Our target is the Clp R domain of the AAA+ ATPase ClpV1 from Pseudomonas aeruginosa: FGKLNSLAYKAIEAATVFCKLRGNPYVELVHWFHQILQLPDSDLHQIVRQSGIDPARLAKDLTEALDRLPRGSTSITDLSSHVEEAVERGWVYGSLMFGESQVRTGYLVIGILKTPSLRHALTGLSAEFAKLKVEALTERFD

We start from this 64-residue minibinder: RRERLERFIRRYRDFVKDFFLFRFFLVDRDGGFNGEERERIEEEIERKLDRNVERNLEVIEEAQ

Folding the sequences together gives this model.
């Protein structure tokens, strides 16, 4: 499965382990983005550098968001609906607008920002994400 | 045109199937992959197609 080898999917695998170790019941966007940001080769890492996002502030915001999650679960129930939808939207935009079958982390960001409920969830993790501009990201991947 | 839509639907169907398998092995590791799981995957693919065709058509229109 070539599509399953993307950095975005590997980050979901890591986020699942992370979620389980924390005792959280669902794998959330915050688990996933926390793991993606550990990947210096990811589109997200490069986008953060280029968008004027303060990486120290972002890291602190994500840690605080993680600390607000419910704990005490002995197993993972599922991926959250936000994670599932973000994967789908990233695939749709990558496939239709950029001609690619892999879900790159840049396409993920574009899909989230174009989907109001996901955009809200993302900016709710950190106000630094409000610095992302979908038009600039779209031109970057052309 | 119609060929672009049909190609998209085939690719989307494959995506849904691949992601369902990924999710299954990621989260639900206790059950084996069998005929019941295969049938559930096929049903989920059809439900996603039915729910999402119009939503994805909007993205297709933007890409033109």
């Amino acid at each position: 499965f070539g599509k399953l080898n993307s950095l975005a999917y590997k980050a979901i695998e890591a986020a699942t382990v992370f979620c389980k170790l924390r005792g959280n019941p669902y794998v959330e966007l915050v688990h996933w983005f926390h793991q993606i940001l550990q990947l210096p080769d990811s589109d997200l890492h490069q986008i953060v550098r280029q968008s004027g996002i303060d990486p120290a502030r972002l890291a602190k915001d994500l840690t605080e968001a993680l600390d607000r999650l419910p704990r005490g679960s002995t197993s993972i129930t599922d991926l959250s609906s936000h994670v599932e939808e973000a994967v789908e939207r990233g695939w749709v935009y990558g496939s239709l607008m950029f001609g690619e079958s892999q879900v790159r982390t840049g396409y993920l960001v574009i899909g989230i920002l174009k989907t109001p409920s996901l955009r809200h969830a993302l900016t709710g993790l950190s106000a630094e994400f409000a610095k992302l501009k979908v038009e600039a990201l779209t031109e970057r991947f052309d | 045109r119609r060929e672009r839509l049909e190609r998209f639907i085939r690719r989307y169907r494959d995506f849904v199937k691949d992601f369902f398998l990924f999710r299954f092995f990621l989260v639900d590791r206790d059950g084996g992959f069998n005929g019941e799981e295969r049938e559930r995957i096929e049903e989920e693919i059809e439900r996603k197609l039915d729910r999402n065709v119009e939503r994805n058509l909007e993205v297709i229109e933007e890409a033109q």

The site centers on a target helix carrying hydrophobic Val87, Trp91, Val92 and Leu96 beside acidic Glu84, Glu85 and Glu88. Both binder helices lie against it, and the first also reaches a patch around target Tyr9 and Leu79. All the structures and effects here are computed, so real binding may differ.

Our first candidate changes binder Phe8 to Leu and Val59 to Ile, and the modelled interaction gets weaker. Both original residues touch target Leu96, with Phe8 also against Trp91. The edited binder has no reliable placement, so contacts cannot explain the cost of these conservative swaps.

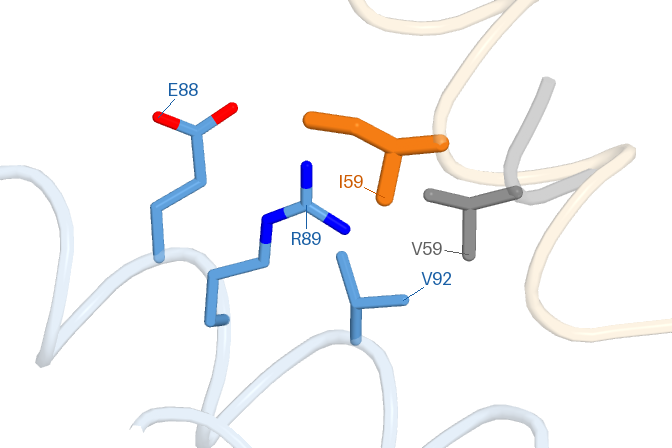
Val59 to Ile near target Glu88, Arg89 and Val92, with the old binder overlaid on the new pose (old side chain gray, new orange, target blue). In every panel, a dashed line is a polar contact in that particular model; the discussion ignores those that don't recur across predictions.

Next we change Tyr12 to Met and Arg55 to His, which is expected to hurt badly. Tyr12 hydrogen-bonds to target Glu88, and Arg55 pairs with Glu85. The new arrangement is uncertain, but a shorter, mostly neutral histidine plausibly suits that acidic patch less well.

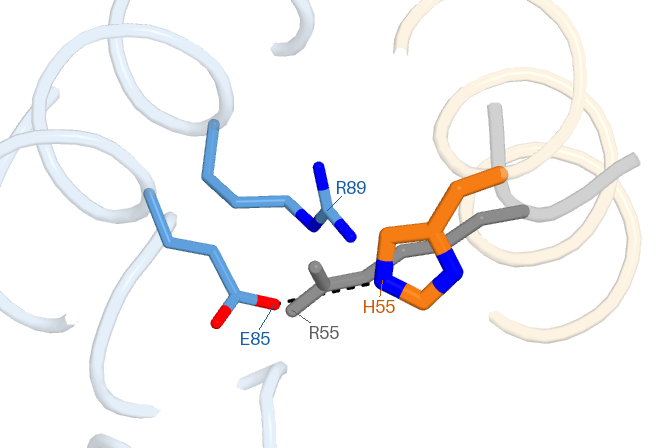
Arg55 to His, overlaid near target Glu85 and Arg89.

Now take Phe8 to Val, Arg11 to Tyr, Phe22 to Leu and Asn52 to Tyr. The modelled interface deteriorates sharply. The originals touch target Trp91, Tyr9 and Glu88, among others, so much of the site is affected at once. Without a dependable structure, we cannot single out one edit.

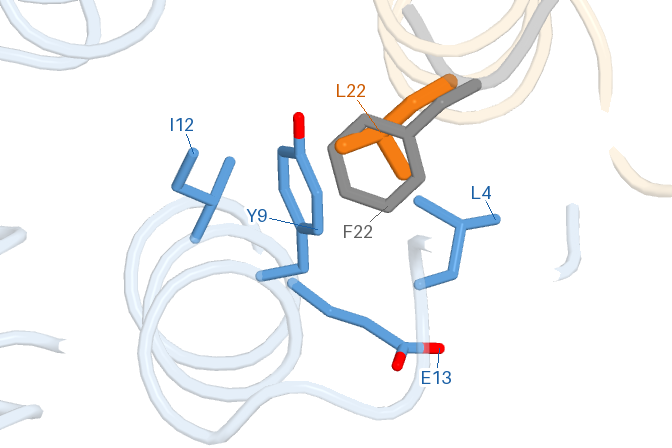
Phe22 to Leu beside target Leu4, Tyr9, Ile12 and Glu13.

Combining Tyr12 to Met, Phe22 to Ile, Val59 to Tyr and Glu62 to Ile is computed to be highly unfavorable. Where this binder sits is unclear. Both candidates with Met12 fare badly, suggesting, without isolating the cause, that target Trp91 prefers an aromatic neighbor there.

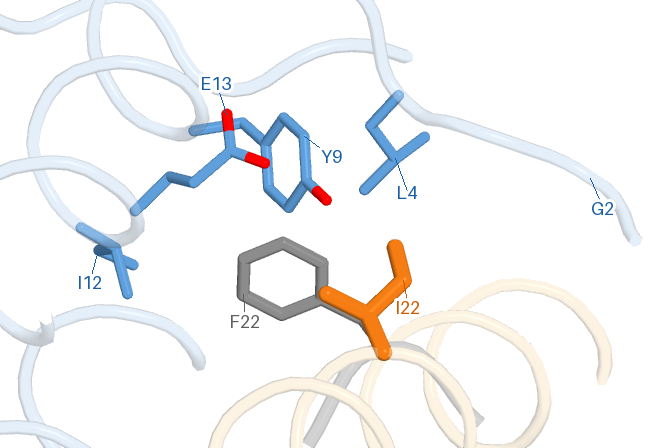
Phe22 to Ile near target Leu4, Tyr9, Ile12 and Glu13.

Still on the starting design, we change Phe8 to Val and Tyr12 to Phe. The modelled interaction gets stronger, and this becomes the current lead. Val8 keeps target Leu96 but leaves Trp91. Phe12 gives up the hydrogen bond to target Glu88, still rests on Glu88 and Trp91, and adds Val92. Binder Phe15 also gains target Tyr9 and Val103. The ring at position 12 seems to matter more than its hydroxyl, though the edits share the credit.

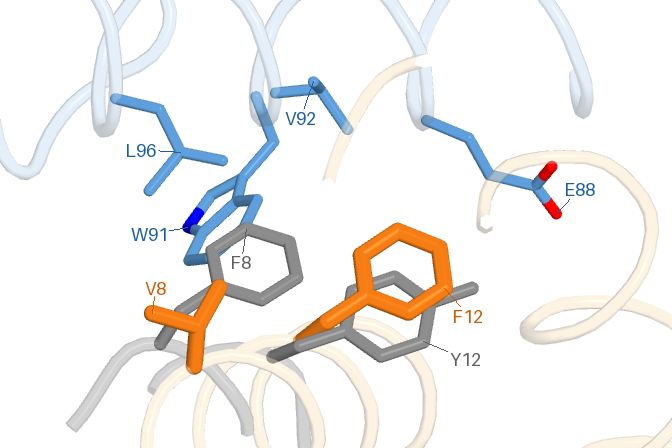
Tyr12 to Phe and Phe8 to Val against target Glu88, Trp91, Val92 and Leu96.

From there, we try Phe12 back to Tyr, Phe19 to Val and Asn52 to His. The set is predicted to be strongly deleterious. In the lead, Phe19 spans target Tyr9, Leu79 and Val87. Valine may be too short to bridge them, but the new contacts are too uncertain to check.

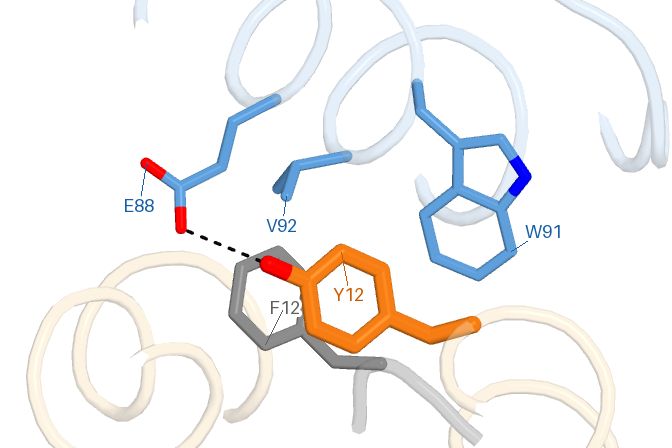
Phe12 to Tyr beside target Glu88, Trp91 and Val92.

What about Phe19 to Pro with Arg55 to Asn? The modelled interaction gets much weaker, and no convincing placement emerges. Proline removes the bridging ring and tends to disrupt helices. Asparagine cannot replace the salt bridges from Arg55 to target Glu84, Glu85 and Glu88. Either could be responsible.

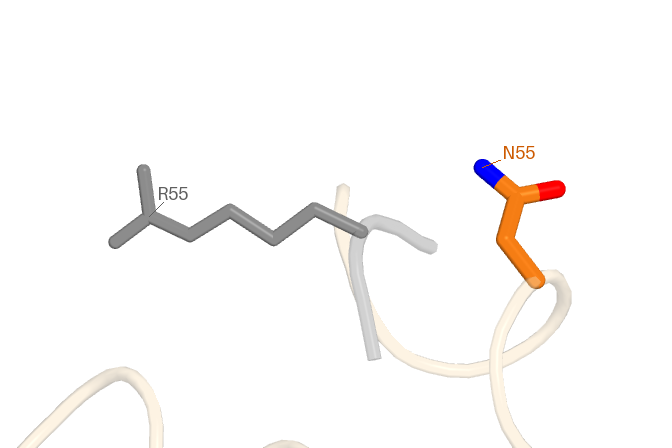
Arg55 to Asn in overlay, with no target residue near enough to draw.

The next candidate carries Leu49 to Val, Asn52 to Ser and Ala63 to Leu. The modelled interface improves greatly, and all three enter the current lead. Ala63 touches only target Leu96, whereas leucine also reaches Tyr93, plausibly burying more hydrophobic surface. Ser52 keeps the hydrogen bond to target Glu88 but drops the one to Glu84. Position 49 makes no lasting target contact either way. Leu63 is a tempting explanation, but we never see it tested alone.

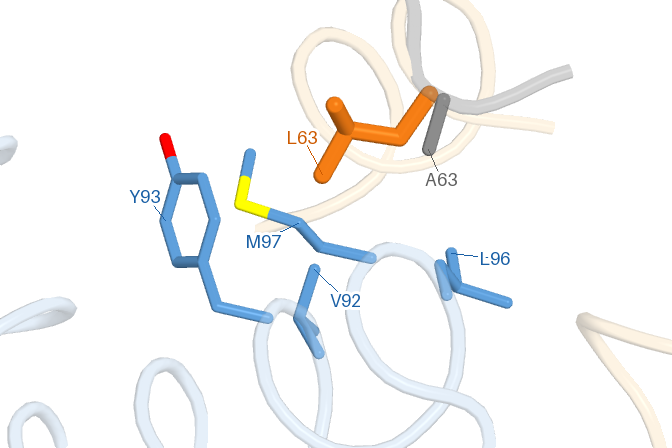
Ala63 to Leu among target Val92, Tyr93, Leu96 and Met97.

Changing Phe20 to Gly and Phe22 to Met is expected to hurt slightly. Glycine loses the contact with target Glu84 and may loosen the helix. Phe22 lies across target Phe1, Leu4, Tyr9, Ile12 and Glu13, while methionine retains only Tyr9.

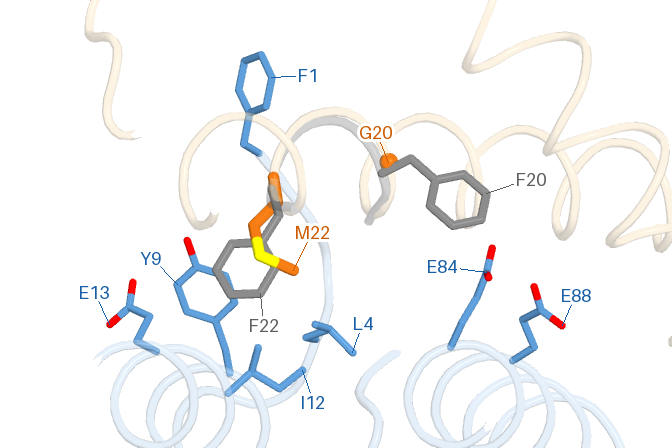
Phe22 to Met and Phe20 to Gly, with target residues including Leu4, Tyr9 and Glu84.

Now consider Val16 to Met, Phe22 to Leu, Val27 to Ile and Lys48 to Arg. Together they are predicted to be beneficial, so this becomes the current lead. Val16 merely grazes target Glu88, while the longer methionine settles against Val87 and Glu88. Ile27 extends from target Ile76 to Asp78 and Leu79. Arg48, with its broad charged tip, pairs with target Asp78 as well as Glu84. These gains may offset the smaller footprint of Leu22, which touches only target Leu4.

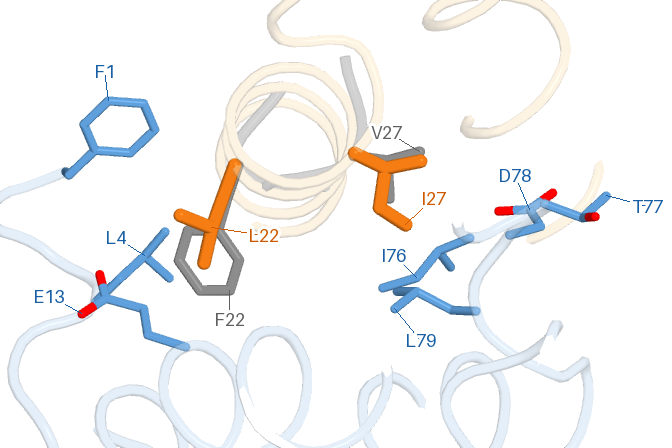
Phe22 to Leu and Val27 to Ile, with target residues including Leu4, Ile76, Asp78 and Leu79.

We then change Arg23 to Met, Gly35 to Glu and Glu58 to Asp, a combination predicted to be neutral. Met23 stays on target Leu79 but loses arginine's salt bridge to Asp78 and hydrogen bond to the Thr77 backbone. The other two positions have no stable target partner. New contacts elsewhere, including binder Phe15 on target Lys3, may compensate. The lead stands.

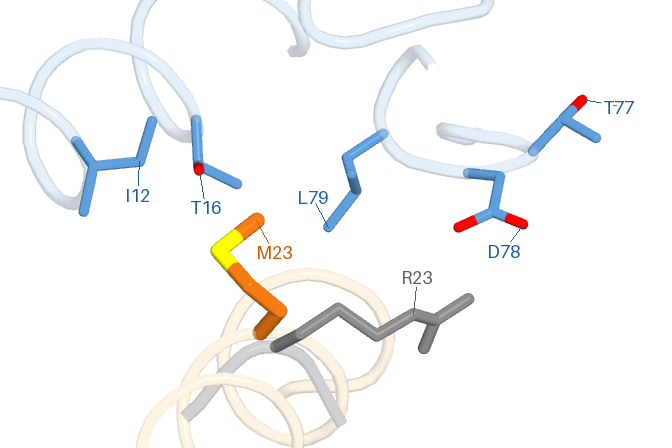
Arg23 to Met near target Thr77, Asp78 and Leu79.

With Asp18 to Gly, Phe20 to Gly, Arg23 to Met and Gln64 to Val, the modelled interaction gets slightly weaker. Val64 finds target Leu96, and Met23 adds target Ile12. However, the polar links of Arg23 disappear, and binder positions 20 and 48 lose their packing and salt bridge with target Glu84. Two glycines may also destabilize the helix.

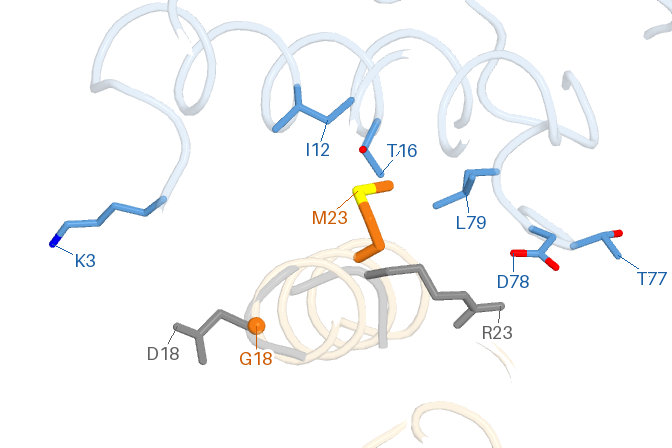
Arg23 to Met and Asp18 to Gly, with target residues including Lys3, Ile12 and Leu79.

Another candidate combines Phe20 to Gly, Arg23 to Met, Asn34 to Thr and Gln64 to Val. The modelled interaction is essentially unchanged, and we keep the lead. Met23 again trades polar links for target Ile12, Val64 only brushes target Leu96, and Thr34 has no steady partner. Gly20 again loses target Glu84, so the Phe20 ring appears dispensable here.

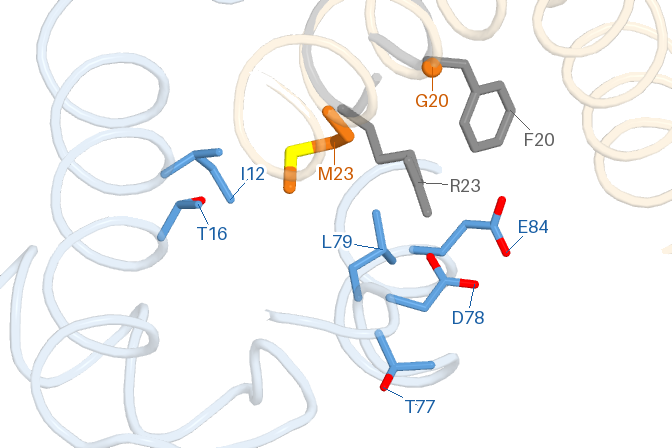
Arg23 to Met and Phe20 to Gly near target Ile12, Asp78, Leu79 and Glu84.

Changing Val8 to Ala, Asp18 to Gly, Leu22 to Met and Ile60 to Met is predicted to be neutral, and none is kept. Ala8 loses target Trp91 but holds Leu96. Both methionines preserve their predecessors' contacts, and position 18 remains peripheral, which may explain the lack of effect.

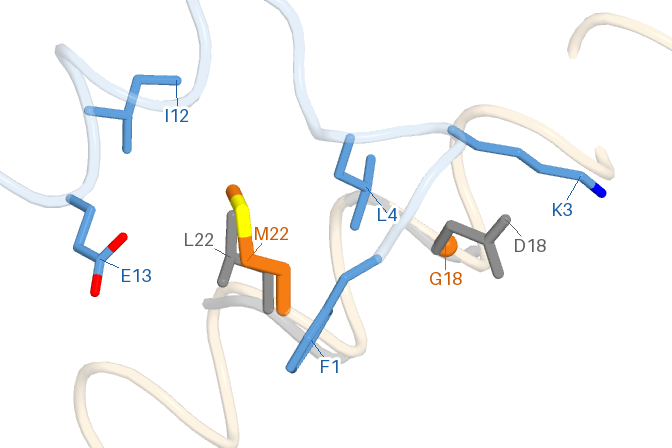
Leu22 to Met and Asp18 to Gly near target Phe1, Lys3 and Leu4.

The best design overall, computed to be far more favorable than the start, carries Val8, Phe12, Met16, Leu22, Ile27, Arg48, Val49, Ser52 and Leu63: RRERLERVIRRFRDFMKDFFLLRFFLIDRDGGFNGEERERIEEEIERRVDRSVERNLEVIEELQ

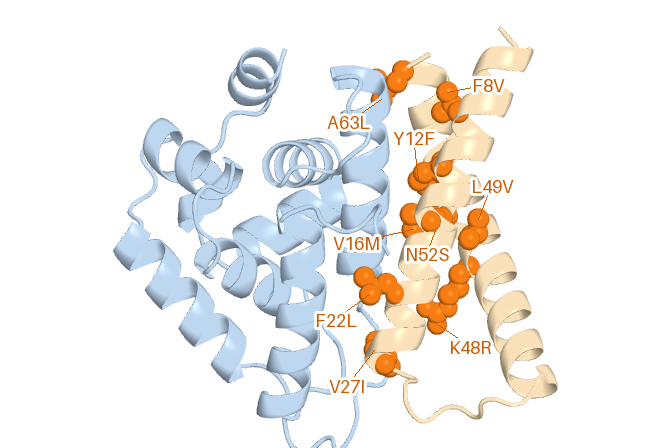
The final complex, with target pale blue, binder pale orange and side chains that differ from the start as orange spheres.

So what does this target want? The predictions favor binder phenylalanines at 12, 15 and 19, covering target Trp91, Val87 and Tyr9. Around them, they favor sizeable hydrophobic side chains: Met16 on target Val87, Ile27 on Ile76 and Leu79, and Leu63 on Tyr93 and Leu96. The target's acidic residues are met by arginines at binder positions 48 and 55 and a small hydrogen-bonding residue at 52. Positions 8, 22 and 23 appear more tolerant.

The predictions discourage losing the rings at 12 or 19, removing the charge at 55, placing a ring at 52, or putting proline in the first helix. Because every candidate combines edits, each of these preferences remains an inference.